Changing a nanobody against an octopus F5/8 type C domain

The target is an F5/8 type C domain-containing protein from Octopus: MCSLIQDKTRVRVSSVLNRDVKQFGKSGLFDCRDDTCWNSSEGTPQWILVDLGIQAEIKEIAISFQGGFAGKDCWIETSSSVNSNELKYLCKFYPEDNSTLQIFPLKESPTAQLIKIVFHTSTDFYGRIIVYKLDIIGVDLTEK

The starting nanobody, numbered sequentially rather than by an antibody scheme, is: EVQLVESGGGLVQAGGSLRLSCVASGILSDDAYMAWYRQPPGNERDWVATIAGDRIRYADSVKGRFTVSRDNAKNTLYLQMNSLEPEDTATYYCWDVRRDIWGQGTLVTVSS

Folding the sequences together gives this model.
Amino acid sequence: MCSLIQDKTRVRVSSVLNRDVKQFGKSGLFDCRDDTCWNSSEGTPQWILVDLGIQAEIKEIAISFQGGFAGKDCWIETSSSVNSNELKYLCKFYPEDNSTLQIFPLKESPTAQLIKIVFHTSTDFYGRIIVYKLDIIGVDLTEK
Amino acid sequence: EVQLVESGGGLVQAGGSLRLSCVASGILSDDAYMAWYRQPPGNERDWVATIAGDRIRYADSVKGRFTVSRDNAKNTLYLQMNSLEPEDTATYYCWDVRRDIWGQGTLVTVSS
């Protein structure tokens, strides 16, 4: 089991605060820096869509938030297809409202290339989500 | 352009009280969207409280001991800290959430 985040991984997010992608955009999710982050706009739901660029068996999601701006009622959707229209509900998860790295095992261990992390509600009054780190752990099924 | 300046930090004995101030150079309105955070020495910045208009939410670790208030005439956000514990030792920051503006912080040291 290893991190599935690679150079070919592509990410989209639902929104970025003040559309400031340079400071608050998706690149802060994977750069291993504690002072960079994805910072959403106001409103619910918010989401992160990850295209791994490979087929993989997904085992865990690791995520850290900024406390006060964490996901509350959340779920995962996955697809083995590159079409986001084919995403299917997988499971719910409920983060703690703090800045620790939190690990969420996925009981089903689905095979997927697309993973959508949906923050249906937030601990913030206006629905904002702030994520400092995101990792997706599993088994690369691509044969090279 | 808004600037935020925290003050009121200092050395206090466990069980004591301290009031922090965050003065904004711009106008605070009734819909102010601001937060208090703290950074213990050698640790990550932790959330303390958020105020959004008349609504206030506190981290569990400070609920019942800390109170946020504001004085719009003075453009000031307050953090009243009672029953202080050594674990409350940190640099305290205020944050304008919409503008993403942080103050420079004020150090609180709680001695046992």
């Amino acid at each position: 089991m290893c991190s599935l985040i690679q150079d070919k991984t592509r990410v989209r997010v639902s929104s970025v605060l003040n559309r400031d992608v340079k400071q608050f955009g998706k690149s802060g999710l994977f750069d291993c820096r504690d002072d960079t982050c994805w910072n959403s706009s106001e409103g619910t739901p918010q989401w992160i869509l990850v295209d791994l660029g490979i087929q993989a068996e997904i085992k865990e999601i690791a995520i850290s938030f900024q406390g006060g701006f964490a996901g509350k009622d959340c779920w995962i959707e996955t697809s083995s297809s590159v079409n986001s229209n084919e995403l299917k509900y997988l499971c719910k998860f409920y983060p703690e409202d703090n800045s620790t790295l939190q690990i969420f095992p996925l009981k089903e261990s689905p095979t997927a290339q697309l993973i959508k992390i949906v923050f249906h509600t937030s601990t913030d009054f206006y629905g904002r989500i702030i994520v400092y780190k995101l990792d997706i752990i599993g088994v690369d099924l691509t044969e090279k | 352009e808004v600037q935020l300046v925290e003050s009121g930090g200092g050395l206090v004995q466990a069980g004591g009280s301290l009031r922090l101030s965050c003065v904004a150079s711009g106008i605070l309105s009734d819909d102010a969207y601001m937060a208090w955070y703290r950074q213990p020495p050698g640790n990550e910045r932790d959330w303390v409280a958020t105020i959004a208009g008349d609504r206030i939410r506190y981290a569990d670790s400070v609920k019942g001991r800390f109170t946020v208030s504001r004085d719009n005439a003075k453009n000031t956000l307050y953090l009243q800290m009672n029953s202080l514990e050594p674990e409350d030792t940190a640099t305290y920051y205020c944050w304008d959430v919409r503008r993403d503006i942080w103050g420079q912080g004020t150090l609180v040291t709680v001695s046992s």

Every structure and outcome here is a computed prediction, and no binding has been measured.

Up, down or flat: how does V97A affect binding? The binder's V97, in CDR3, rests against the target's F69.

Prediction: Down, by a lot. The mutant has no dependable modelled placement on the target. Alanine lacks two of valine's methyl groups, and in this sequence the lost hydrophobic contact may be hard to spare.

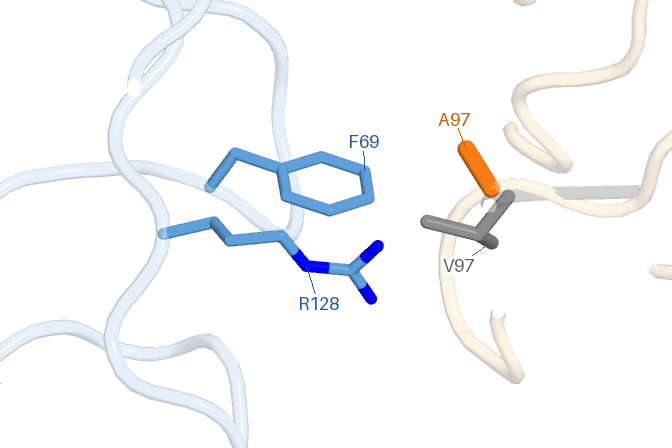
V97A beside target F69 and R128, with the old side chain gray, the new one orange and target residues blue. These views use one predicted model apiece and draw its polar contacts as dashes; only those that persist from model to model count as bonds in the text.

The binder's Y33, in CDR1, hydrogen-bonds to target D124 and lies against both D124 and Y126. Would skipping Y33R mean missing a better binder?

Prediction: No, binding falls sharply, and the complex becomes uncertain. Arginine could in principle pair with aspartate, but its flexible chain probably cannot replace a ring that holds a hydrogen-bonding group in place.

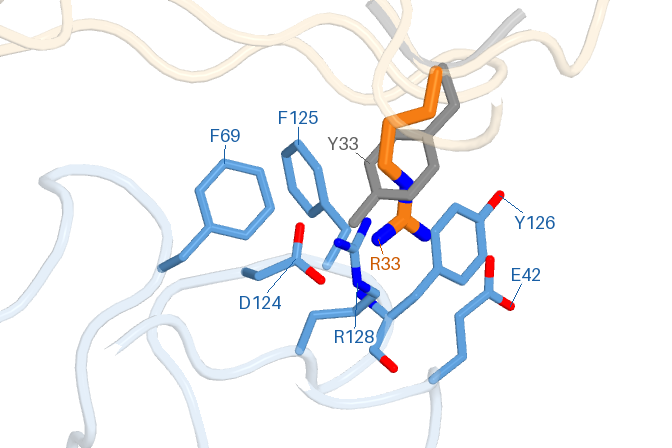
Y33R, overlaid on the parent's pose, near target D124 and Y126.

Where does A52V land relative to the parent sequence, the best design so far? The binder's A52, in CDR2, sits against target F125 and Y126.

Prediction: Far below it, with no clear binding arrangement. Aromatic rings often welcome a larger hydrophobic neighbor, but here there may be room for little more than a methyl group.

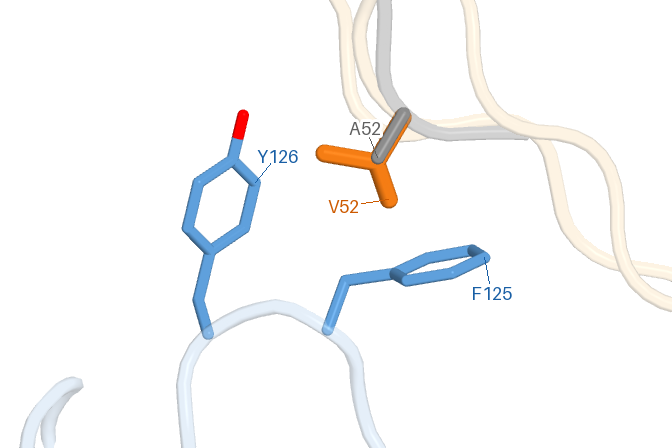
A52V, overlaid on the parent's pose, beside target F125 and Y126.

The binder's R98, in CDR3, forms a salt bridge with target E42. Does R98S send binding up, send it down or leave it flat?

Prediction: Steeply down. The model cannot place this mutant reliably. Short, neutral serine offers neither arginine's reach nor its charge, and either could matter in the starting sequence.

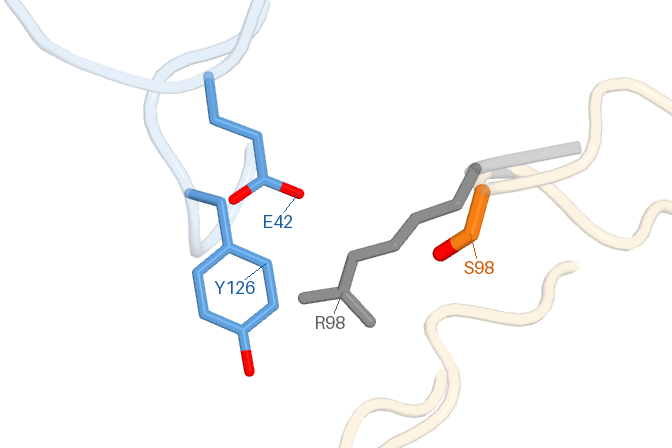
R98S, overlaid on the parent's pose, near target E42 and Y126.

Would we miss a better binder by dropping the double mutant I56Y and D100N? The binder's I56, in CDR2, grazes target F125, while its D100, in CDR3, hydrogen-bonds to target Q23 and leans on F24.

Prediction: Yes, it binds better, and both changes enter the parent sequence. Y56 still only grazes F125, and N100 keeps the F24 contact but loses the bond to Q23. Removing a charge beside a hydrophobic ring could help, though this mutant alone cannot separate the two changes.

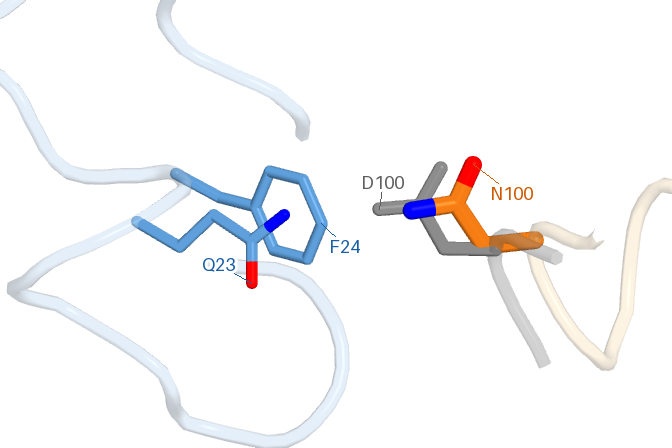
D100N beside target Q23 and F24.

Where does the pair Y33F and T50I land against the new parent? The binder's Y33 hydrogen-bonds to target D124 and touches Y126, and its T50, in CDR2, just brushes target F125.

Prediction: Well below it, without a trustworthy pose. Both changes remove a hydroxyl, and isoleucine also adds bulk. Losing the bond to D124 is a plausible cause, but either change could be responsible.

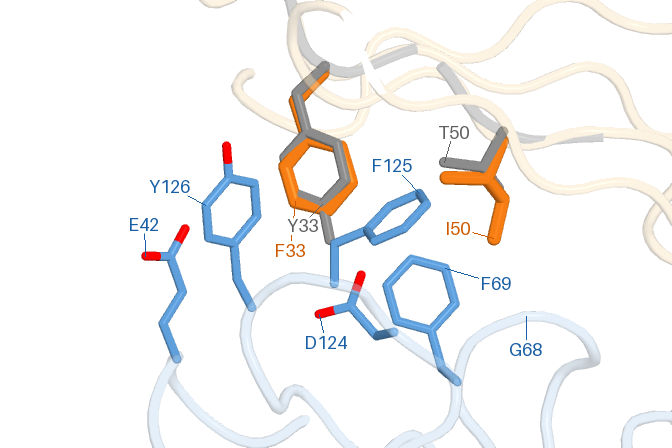
Y33F and T50I, overlaid on the parent's pose, near target D124, F125 and Y126.

Up, down or flat for A52I? The binder's alanine still nestles against target F125 and Y126.

Prediction: Far down, with no reliable placement. Isoleucine, like valine, branches close to the backbone, and the two results together suggest a space too tight for such side chains.

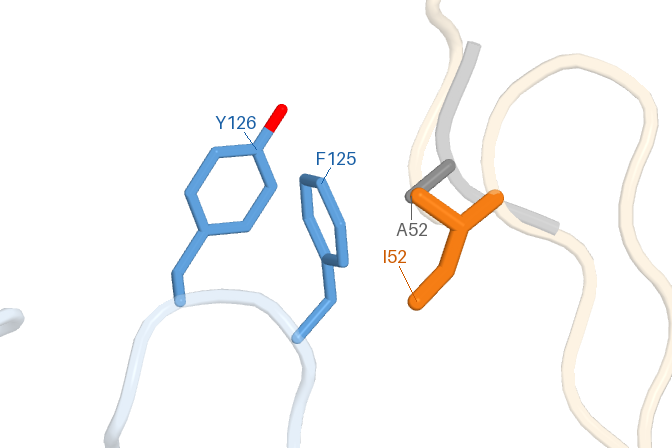
A52I beside target F125 and Y126.

Suppose we leave out the mutant combining Y33F and R57H. The binder's Y33 bonds to target D124. Its R57, in CDR2, forms a salt bridge with target D97, hydrogen-bonds to the T123 backbone and lies along T123 and F125. Are we passing up a better binder?

Prediction: No, binding drops heavily and the pose is unresolved. Histidine is shorter and mostly neutral, so it is unlikely to keep the salt bridge. With Y33F also present, however, its own cost is unknown.

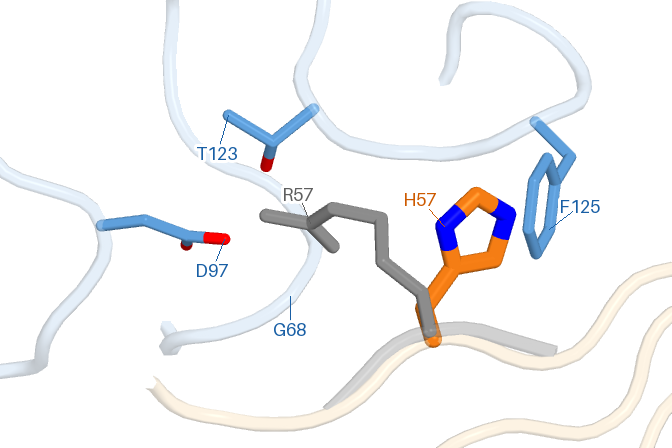
R57H, overlaid on the parent's pose, near target G68, D97, T123 and F125.

Where does Y56I fall relative to the parent sequence? It restores the binder's original residue where tyrosine makes only glancing contact with target F125.

Prediction: On par, so the parent keeps Y56. Isoleucine touches F125 just as lightly. This mutant differs from the start only by D100N, which points to that change as the source of the earlier gain.

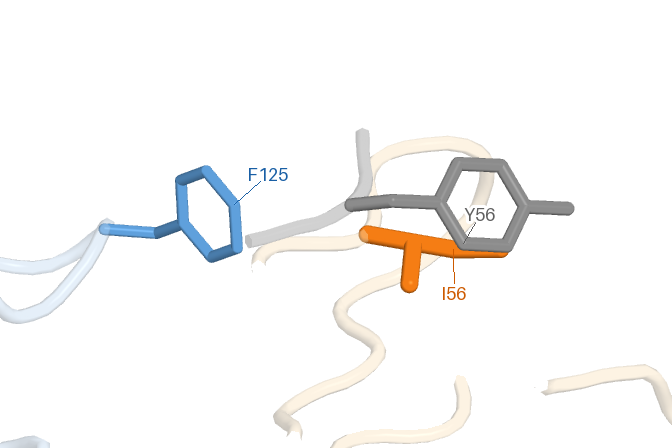
Y56I beside target F125.

The binder's N100 rests on target F24. Is binding up, down or flat with N100I?

Prediction: Up, and I100 joins the parent sequence. Isoleucine keeps the F24 contact and also reaches target L17. These residues offer a hydrophobic patch, which probably suits a hydrocarbon side chain better than a polar amide.

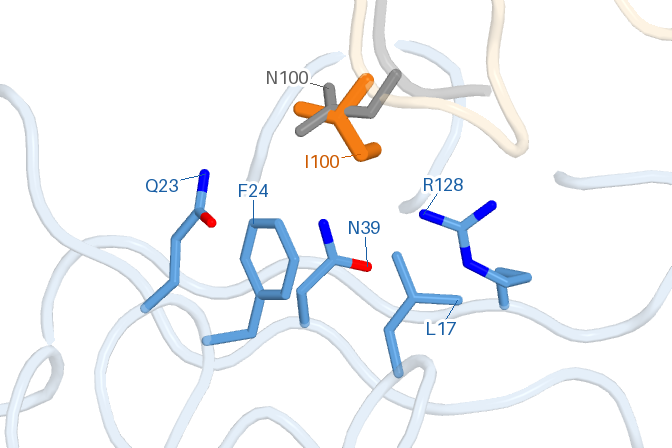
N100I near target L17, Q23 and F24.

Would setting aside Y33L cost us a better binder? The binder's tyrosine still contacts target Y126 and hydrogen-bonds to D124.

Prediction: No, binding is much weaker, and no convincing complex emerges. Leucine supplies hydrophobic bulk but neither a flat ring nor a hydroxyl, so bulk alone appears insufficient here.

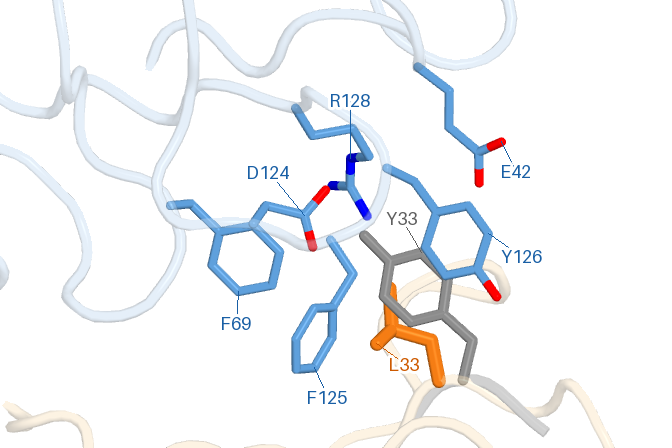
Y33L, overlaid near target D124 and Y126.

Where does V97A land now that the parent sequence carries Y56 and I100? The binder's V97 touches target F69, and its backbone hydrogen-bonds to target R128.

Prediction: Above the parent, and A97 is carried forward. Alanine keeps the backbone bond and gives up F69. The binder's Y33 gains contact with F69 and R128, and its R45 backbone bonds to target S99, while the salt bridge from binder R98 to target E42 disappears.

The same change was very costly in the starting sequence. Perhaps I100 now anchors CDR3 well enough for a smaller residue to let the interface resettle, though the contacts do not establish this. Both a change's effect and a salt bridge's worth can evidently depend on the surrounding sequence.

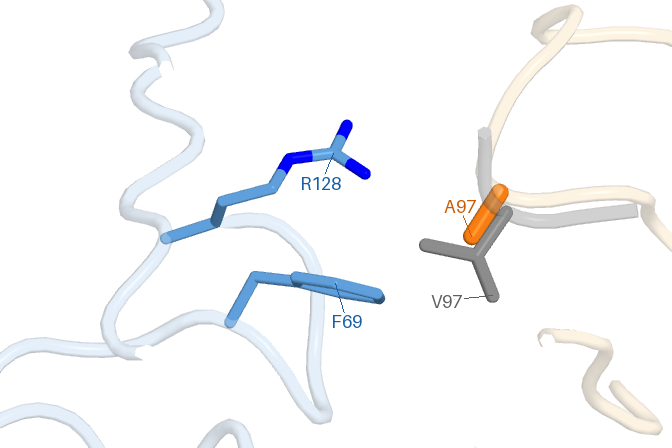
V97A beside target F69 and R128.

The binder's Y33 now touches target F69, D124, Y126 and R128, and retains its hydrogen bond to D124. Up, down or flat with Y33E?

Prediction: Sharply down. Glutamate still meets F69 and Y126, but it puts a negative charge near D124, probably trading a hydrogen bond for repulsion. Binder T50 gains contact with target F125, binder A97 meets target F69, and binder R98 recovers its salt bridge to E42, yet these do not compensate.

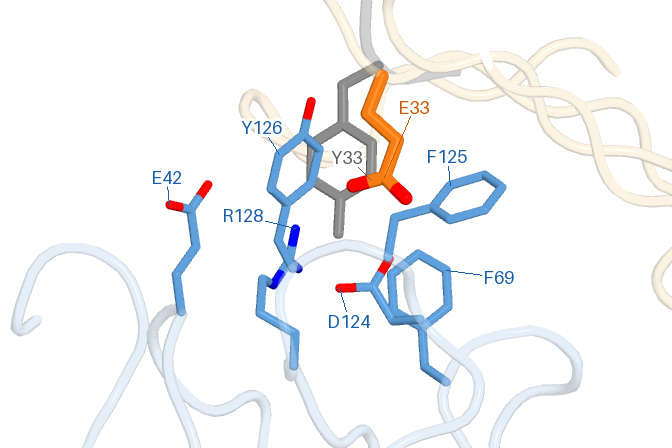
Y33E among target F69, D124, Y126 and R128.

If we pass over Y56F, do we miss a better binder? The binder's Y56 only skims target F125.

Prediction: No, it binds about the same, and Y56 stays. Phenylalanine skims F125 too. With isoleucine, tyrosine and phenylalanine all faring alike, this side chain seems to contribute little.

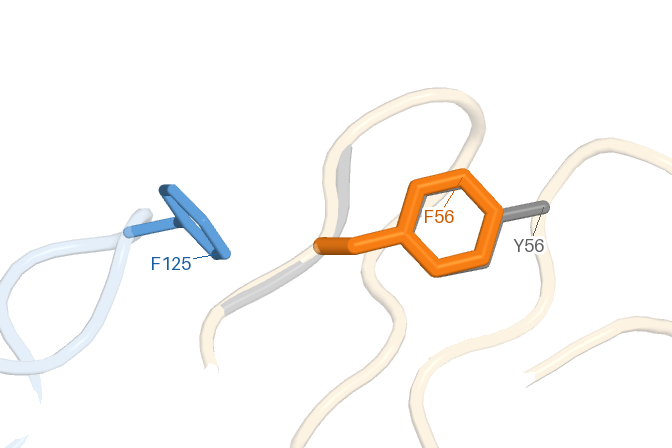
Y56F beside target F125.

How does I100V compare with the parent sequence? The binder's I100 lies against target L17 and F24.

Prediction: On par, so I100 remains. The shorter valine keeps F24 and loses L17, while binder Y37 gains contact with target G67. Hydrophobic character beside F24 may therefore matter more than reaching L17.

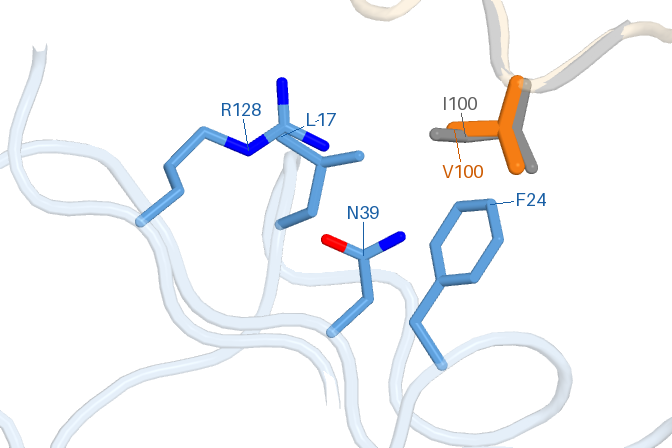
I100V near target L17 and F24.

Which way does binding move with Y33S and R98I together? The binder's Y33 bonds to target D124 amid F69, Y126 and R128, while its R98 now only brushes target L17 and N18.

Prediction: A long way down. Serine is left with faint contacts to D124 and Y126, and isoleucine grazes L17, N18 and R128. Serine's hydroxyl probably sits too near the backbone to stand in for tyrosine's, although R98I may share the blame.

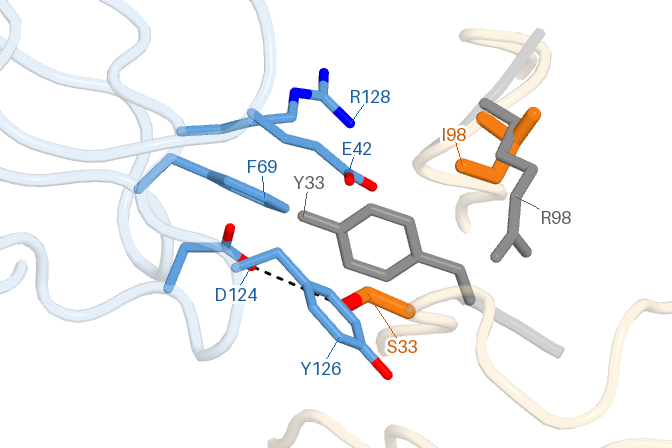
Y33S and R98I near target E42, F69, D124, Y126 and R128.

The binder's R55, in CDR2, lies along target F125 and hydrogen-bonds to Y126. Would omitting R55K lose us a better binder?

Prediction: No, binding is about level, and the parent keeps R55. Lysine retains the F125 contact without the bond to Y126. That bond appears dispensable when a long, positively charged side chain remains.

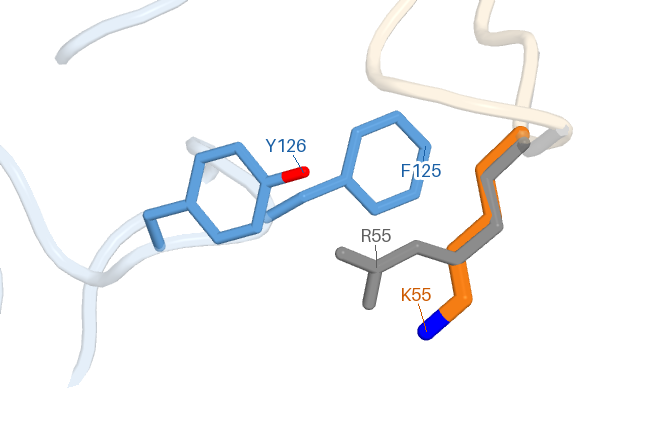
R55K beside target F125 and Y126.

Where does Y33F land on its own? The binder's tyrosine touches target F69, Y126 and R128 and hydrogen-bonds to D124.

Prediction: Far below the parent sequence, with no dependable pose. Only the hydroxyl has been removed, which strongly suggests that its bond to D124 is central. Y33F may thus have been enough to account for both double mutants that contained it.

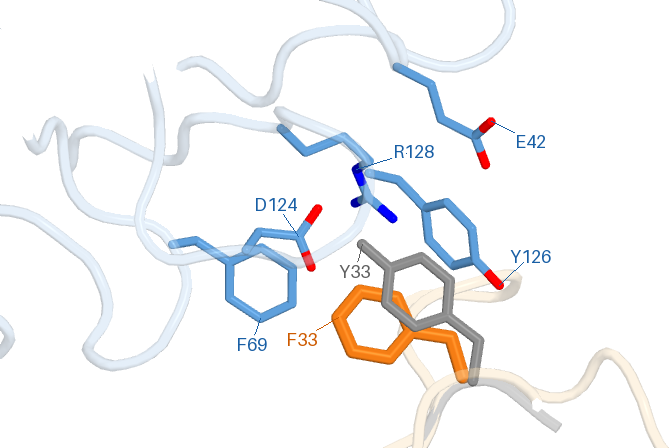
Y33F, overlaid on the parent's pose, among target F69, D124, Y126 and R128.

The best design carries I56Y, V97A and D100I. It is predicted to bind far better than the start, with a confidently modelled interface, and its sequence is: EVQLVESGGGLVQAGGSLRLSCVASGILSDDAYMAWYRQPPGNERDWVATIAGDRYRYADSVKGRFTVSRDNAKNTLYLQMNSLEPEDTATYYCWDARRIIWGQGTLVTVSS

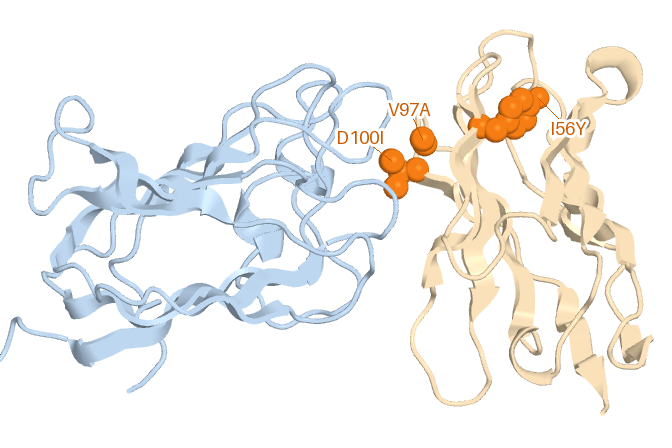
The whole final complex, with the target pale blue, the binder pale orange and the side chains that differ from the start as orange spheres.

What, then, does this target want? The predictions favor tyrosine at binder position 33, with its ring among target F69, Y126 and R128 and its hydroxyl bonded to D124. They favor small alanine at binder 52, against target F125 and Y126, and hydrophobic isoleucine or valine at binder 100, against target F24. Alanine is preferred at binder 97, but only in the later sequence with Y56 and I100. Binder 56 tolerates every side chain tried, and 55 accepts arginine or lysine.

The modelled interface also rests on binder Y37 at target Q66 and G67, W47 at G67 and G68, and W95 at Q66, F69 and I130, none of which was varied. Binder R57 pairs with target D97 and bonds to the G68 and T123 backbone, though it was never changed alone.

The predictions argue against replacing the binder's Y33, even with phenylalanine, against placing a negative charge beside target D124, and against branched side chains at binder 52. They also favor leaving the binder's R98 alone, since both mutants that replace it fare much worse, even though the best design does without its salt bridge.